# Reading a nanobody interface on a plant invertase/pectin methylesterase inhibitor

A tyrosine was the only aromatic residue in the helical site considered here, on a plant invertase/pectin methylesterase inhibitor from Mesangiospermae. Around it lay a mixture of aliphatic and polar side chains, facing a 113-residue nanobody. All structures and binding effects described here were computed, and none was measured.

Target sequence: MKGRLLKLSLMVLMNLVLYMASTAESTITKGSNQNSINFIKSSCRATRYPDVCVQTLLGYANMINENEQKLAIVALTVSISRTQSSASFMKKFSKVKGIKPREYSAVQDCKANMDSSVDRLNKSVKELGLLGKAKGEDLVWHINNVQTWVSAALTDQNTCVDNFSSPHMDQNLKAAIGAKVVGVSQVTSNALALVNNFASKHR

Starting nanobody: EVQLVESGGGVVQPGGSLRLSCVASRINVRYQITAWYRQTPGNQRDWLATILAMDVTMYADSVKGRFTVSRDNAKNTVYLQMNSLRPEDTALYYCRDFIDDYWGQGTLVTVSS

A model of the two together, with the target as the first chain:
């Protein structure tokens, strides 16, 4: 009966997908204990983009080792790398033959915003790395600086996203640059949420 | 495309030191997450050390205090300084870029009398 063969085929496919998902998760988390894995998954639930957060951070479970400060530092470093990569990506589009002045200006402004964002995120990582020596009001001051700089970095990235939302922008540029910058903004938004969670527990 | 090339492996006596190098091309190590791993025959690659933004470093317990990861941005190179080497440190050593998921080909370290 054709319906029975289709059901068996679907069941085999579902089991293969479950096996591949289980194998992929095992490969990603190999050498990590379950507590380190659960820490990342639990921390990511509080972010705006939880699936992106888990995909971004789960491979670092051993390194993070249930430490919220390390989690924030790793998340910010991934954001730095993605932001710098987007700026480099935009450099090649500033050389596209036939680019209009408005399009060229938008790409250059977005690249400048990404460069500024990298600088702010670098300051944030450095400040977080020094918190072990700070107490009381000094600790609060350093944490507030980190939150401020990451927030400003995200604002810079979102300004770039908004610039590419214009209906006058070339659709190929919007597709290529827009998707890249949205991904960067999501990673940075999640990093900010993890910084804020760290801050709420250490004030 | 992206290349990571390890060097500096060799034969050393127990208690000795070696410095491994990982030279990167087509990426900027300044903005990357670069890690060192090692592998013994029949086993999986073990994480050892990582260097992140602003020279923040993290170490596996097994090597903490003996190994130091560092970076020279001008040479686009990440180093692993290995001190107080033991026979159980004998392995093939790899560097890895986590962001773009590239691996080097490895450099062999042998610690024996």
């Amino acid at each position: 009966m054709k319906g029975r063969l289709l059901k068996l085929s679907l069941m085999v496919l579902m089991n293969l997908v479950l096996y591949m998902a289980s194998t992929a998760e095992s490969t990603i988390t190999k050498g990590s204990n379950q507590n380190s894995i659960n820490f990342i998954k639990s921390s990511c639930r509080a972010t705006r983009y939880p699936d992106v957060c888990v995909q971004t951070l789960l491979g670092y479970a051993n390194m993070i080792n249930e430490n919220e400060q390390k989690l924030a530092i790793v998340a910010l470093t991934v954001s730095i790398s993605r932001t710098q990569s987007s700026a480099s990506f935009m450099k090649k589009f500033s050389k596209v033959k036939g680019i209009k002045p408005r399009e060229y200006s938008a790409v250059q402004d977005c690249k400048a915003n990404m460069d500024s964002s990298v600088d702010r995120l670098n300051k944030s990582v450095k400040e977080l790395g020094l918190l072990g020596k700070a107490k009381g009001e000094d600790l609060v001051w350093h944490i507030n600086n980190v939150q401020t700089w990451v927030s400003a970095a995200l604002t810079d990235q979102n300004t770039c996203v908004d610039n590419f939302s214009s209906p006058h922008m070339d659709q190929n540029l919007k597709a290529a640059i827009g998707a890249k910058v949205v991904g960067v903004s999501q990673v940075t938004s999640n990093a900010l949420a993890l910084v804020n969670n760290f801050a709420s527990k250490h004030r | 495309e992206v290349q990571l090339v390890e060097s500096g492996g060799g034969v050393v006596q127990p208690g000795g030191s070696l410095r491994l190098s990982c030279v990167a091309s087509r990426i900027n190590v300044r903005y990357q997450i670069t890690a060192w791993y090692r592998q013994t025959p029949g086993n999986q690659r073990d994480w050892l050390a990582t260097i992140l933004a602003m020279d923040v470093t993290m170490y596996a317990d097994s090597v903490k205090g003996r190994f130091t990861v560092s970076r020279d941005n001008a040479k686009n190179t990440v180093y692993l300084q290995m001190n107080s080497l033991r026979p159980e440190d004998t392995a093939l050593y790899y560097c890895r870029d986590f962001i773009d998921d590239y691996w080097g080909q490895g450099t062999l370290v042998t610690v024996s009398s």

Residues are numbered sequentially along each chain, without an antibody numbering scheme. Each variant added one mutation to the running best and was compared with it.

## The CDR loops along the helix bearing target T77 and S81

L52S, in the binder's CDR2, was predicted to be damaging. The leucine had rested against target V74 and T77, and the serine variant could not be placed reliably. Serine is short and polar, so it probably left that largely nonpolar surface uncovered.

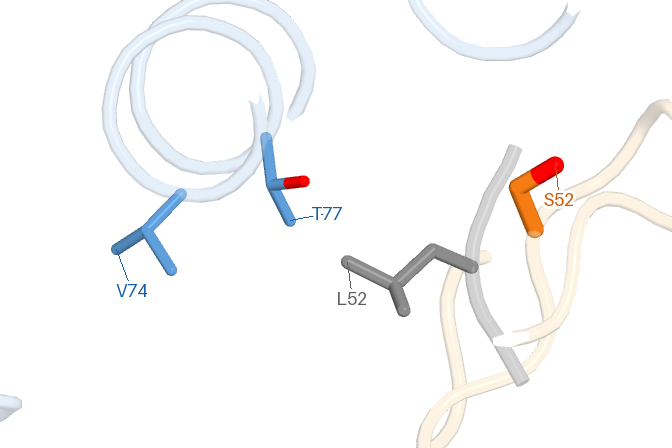
Binder L52S near target V74 and T77, with the old side chain in gray, the new one in orange and target residues in blue. The close-ups each come from a single predicted structure, whose polar contacts are dashed; some don't hold up in repeat predictions, and the text doesn't count them.

Y31R, in CDR1, came out far behind in the prediction. The tyrosine had lain against target Q84 while its backbone hydrogen-bonded to target S81. With arginine, no dependable binding geometry emerged. A flexible, charged chain may have been a poor substitute for a flat ring.

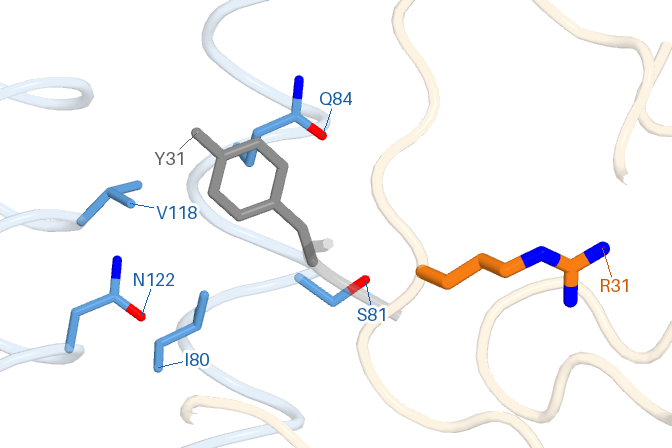
Y31R laid onto the earlier design's pose, with target I80, S81, Q84, V118 and N122.

With I99V, in CDR3, the modelled interface deteriorated. The isoleucine had touched target V78 and S81, whereas the valine variant's placement was uncertain. Valine keeps the branched shape but is a carbon shorter, which suggested that reach mattered here.

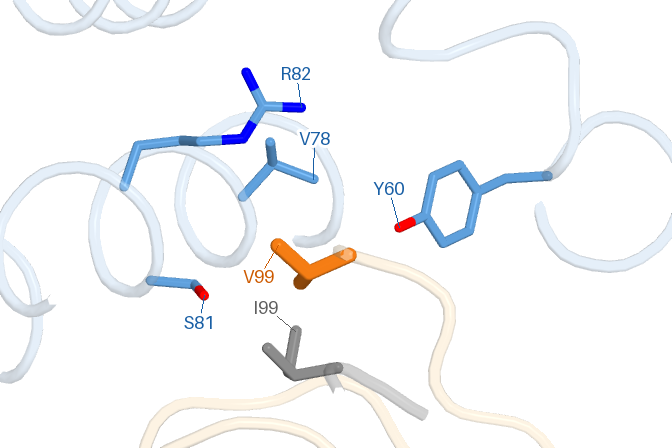
I99V with target Y60, V78, S81 and R82.

Q32R, in CDR1, was predicted to be strongly advantageous. The glutamine had only grazed target S81, and the arginine did no more, although the nanobody shifted on the target. The residue's own contacts did not explain the gain. This variant became the running best, and R32 was carried forward.

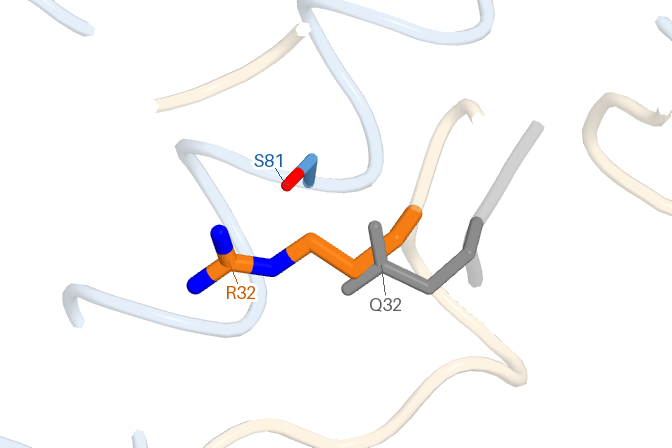
Q32R with target S81.

L52H made the modelled interface deteriorate sharply. Where leucine had covered target V74 and T77, histidine kept only T77, adding a hydrogen bond to it. The nanobody moved, bringing binder V56 against target V125 and binder F98 against T77. However, binder Y31 lost its hold on target S81 and Q84, and binder I33 left target Y60. The new hydrogen bond apparently could not make up for the disturbance to CDR1.

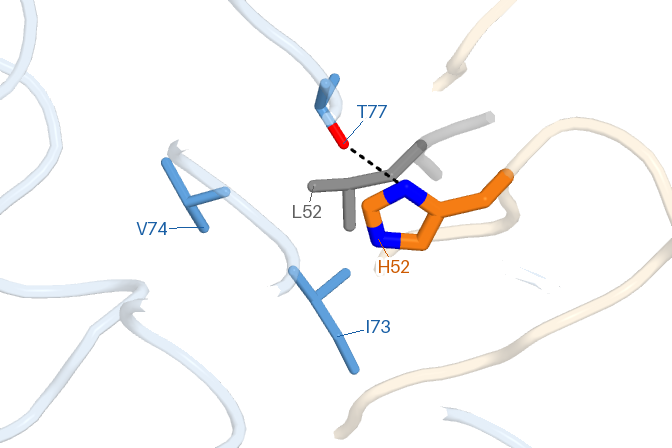
L52H with target I73, V74 and T77.

I33W, in CDR1, was predicted to be severely damaging. The isoleucine had fitted against target Y60 and T77, and no credible complex was obtained with tryptophan. Its rigid double ring was probably too bulky for that space.

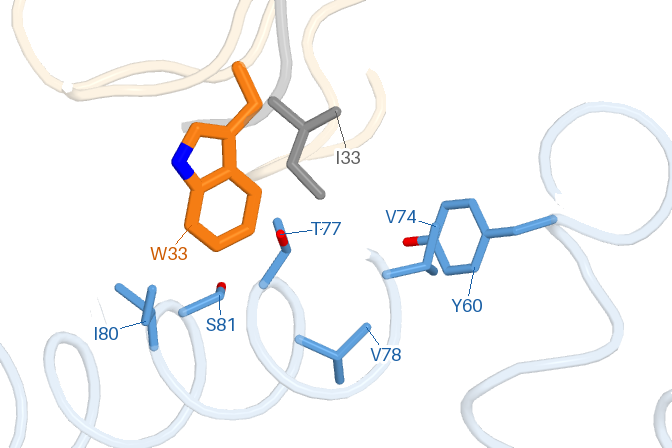
I33W with target Y60, V74, T77, V78, I80 and S81.

Y31S fell far behind the running best in the prediction. The backbone hydrogen bond to target S81 survived, and serine formed a hydrogen bond to target Q84 in place of the ring's packing. Binder A53 also lost contact with target T77. Together with Y31R, this suggested that the position depended on the broad face of tyrosine, which neither polar replacement supplied.

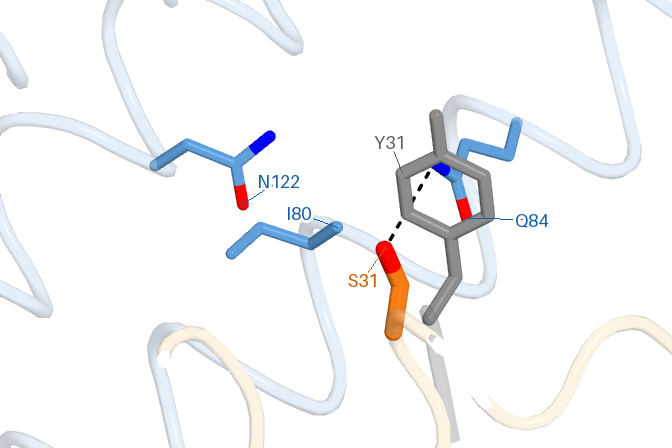
Y31S with target I80, Q84 and N122, the old binder laid onto the new pose.

With I33E, the modelled interface improved. Isoleucine had simply packed against target Y60 and T77, whereas glutamate hydrogen-bonded to both and lay against T77 and V78. Both partners carry hydroxyl groups, which plausibly suited a carboxylate on a slender chain.

The nanobody also settled differently. Binder A53 and M54 reached target I80, and binder F98 reached target G59, while binder L52, V56 and I99 let go of target V74, I73 and V78, respectively. The running best now carried R32 and E33.

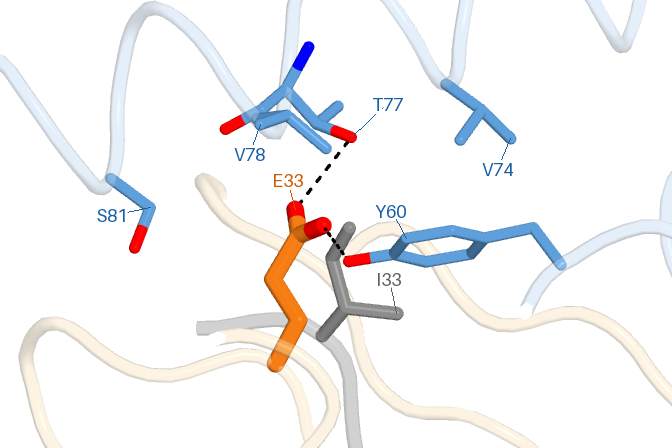
I33E with target Y60, V74, T77, V78 and S81.

## CDR2 and CDR3 around target G59, Y60 and M63

L52F was predicted to be highly damaging. In the running best, leucine touched target Y60, M63 and T77, and phenylalanine kept these while adding V74. But binder E33 lost its hydrogen bond and packing with T77, bonding to target S81 instead. Binder A53 likewise moved from T77 to S81, as binder V56 came against T77.

The larger ring seemed to gain surface at its neighbours' expense. With serine and histidine also behind, position 52 appeared to need leucine's particular size and nonpolar shape.

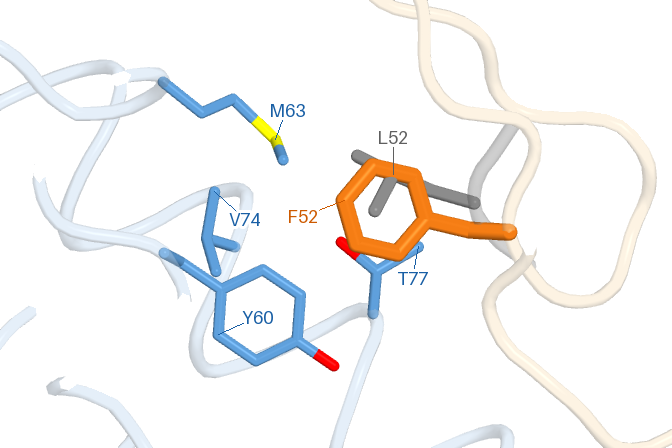
L52F with target Y60, M63, V74 and T77.

R96Q, at the base of CDR3, came out far behind in the prediction. The arginine had donated a hydrogen bond to the backbone of target G59, and the glutamine variant had no well-defined position on the target. Glutamine can also donate hydrogen bonds, but it is shorter and uncharged, and may have been unable to stand in.

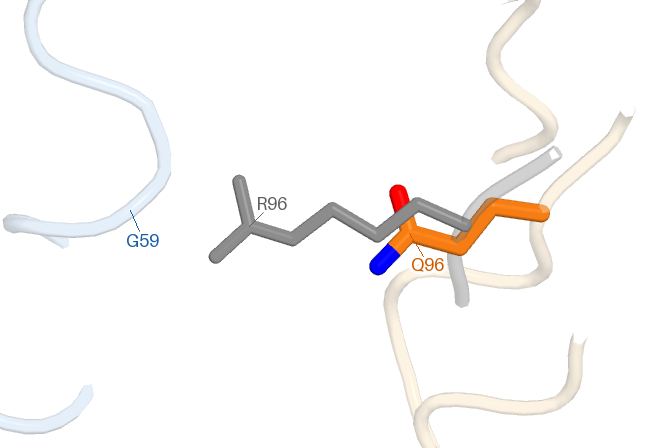
R96Q with target G59.

M58V, in CDR2, caused the modelled interface to deteriorate markedly. Methionine had stretched across target M63 and K70, and with valine the arrangement of the complex became uncertain. A short, branched side chain probably could not span the same surface.

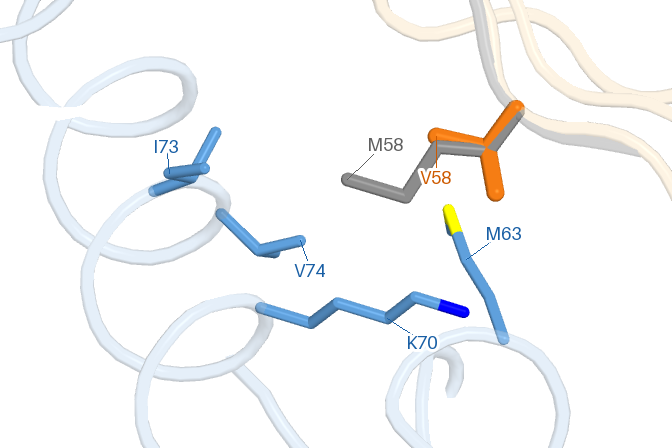
M58V laid onto the earlier design's pose, with target M63, K70, I73 and V74.

M58W was predicted to be very damaging. Tryptophan retained the contacts with target M63 and K70 and extended to I73 and V74. Elsewhere, binder I99 gained target S81, while binder M54 lost target I80. These changes did not clearly account for so large a setback. Taken with M58V, the result suggested a preference for a long, flexible chain over either a shorter or a bulkier one.

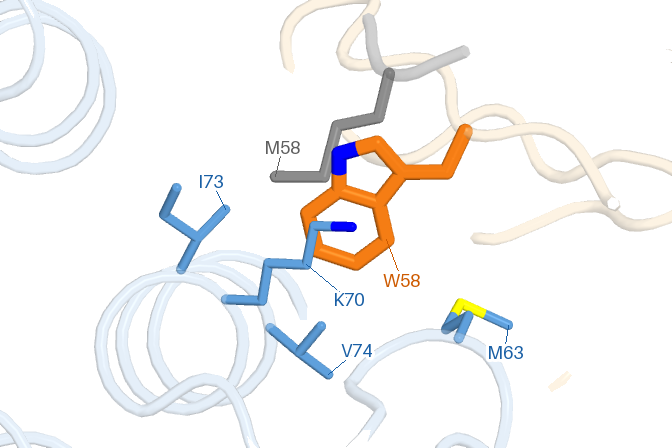
M58W with target M63, K70, I73 and V74.

## CDR3 from target R82 to Y60

I99N finished far behind in the prediction. By this stage the isoleucine leaned on target R82, and the asparagine variant yielded no trustworthy complex. Arginine offers a hydrocarbon stem as well as a charged tip, and a short amide would cover that stem poorly. As with I99V, the likely problem was a loss of nonpolar surface.

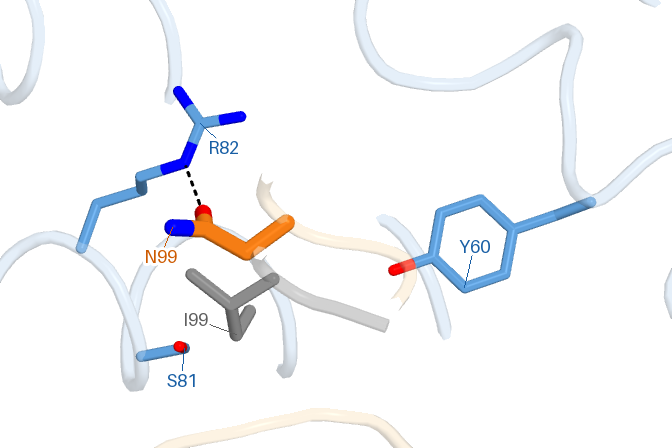
I99N with target Y60, S81 and R82.

With F98V, the modelled interface deteriorated greatly. Phenylalanine had lain over target G59 and Y60, and the valine variant could not be positioned with any assurance. Glycine has no side chain to meet a partner halfway, so valine may simply have been too short.

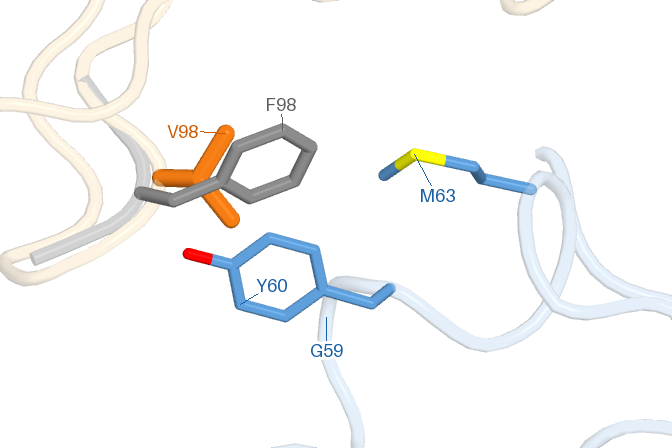
F98V laid onto the earlier design's pose, with target G59, Y60 and M63.

F98M came out far ahead in the prediction. Methionine covered the same target residues, G59 and Y60, and neighbouring binder I99 gained contact with target S81. Alongside F98V, this suggested that the position needed nonpolar reach but not an aromatic ring. Methionine's flexibility may have let the loop settle more closely, although the contacts alone said little about the size of the gain. M98 was carried forward.

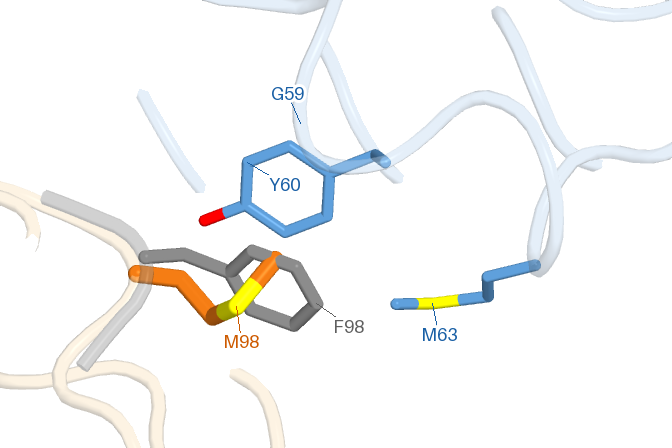
F98M with target G59, Y60 and M63.

## The interface as a whole

The best design overall combined Q32R, I33E and F98M. It was predicted to be far ahead of the starting nanobody, and its interface was modelled with confidence.

Final nanobody: EVQLVESGGGVVQPGGSLRLSCVASRINVRYRETAWYRQTPGNQRDWLATILAMDVTMYADSVKGRFTVSRDNAKNTVYLQMNSLRPEDTALYYCRDMIDDYWGQGTLVTVSS

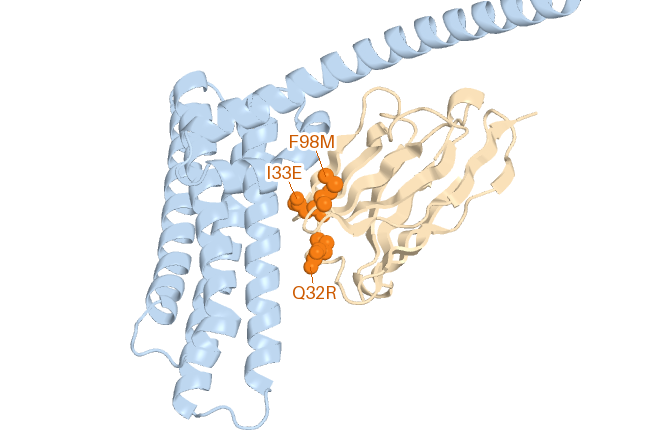
The whole final complex, with the target in pale blue, the binder in pale orange and the side chains that differ from the start as orange spheres.

The predictions favored polar complementarity at target Y60 and T77, supplied by binder E33, with closely fitted nonpolar side chains around it. These were binder L52 against target Y60, M63 and T77, binder M58 across target M63 and K70, and binder M98 over target G59 and Y60. Binder I99 lay against target S81 and R82 and made a backbone hydrogen bond to R82. Binder Y31 presented its ring to target Q84 and S88 while its backbone bonded to S81.

Arginine was favored at binder positions 32 and 96, although neither was among the final model's main contacts. Binder W47 and T50 on target M63, A53 on target T77 and I80, and M54 on target I80, N122, V125 and K126 completed the interface. These were never mutated, so their preferences remained untested.

The predictions argued against shortening the side chains at binder positions 31, 52, 58, 96, 98 and 99, against arginine at 31, and against introducing rings at 33, 52 and 58. Extra contacts or a new hydrogen bond were not enough in themselves. What the predictions favored on this target was a side chain long enough to reach its partner and slim enough to leave room for its neighbours.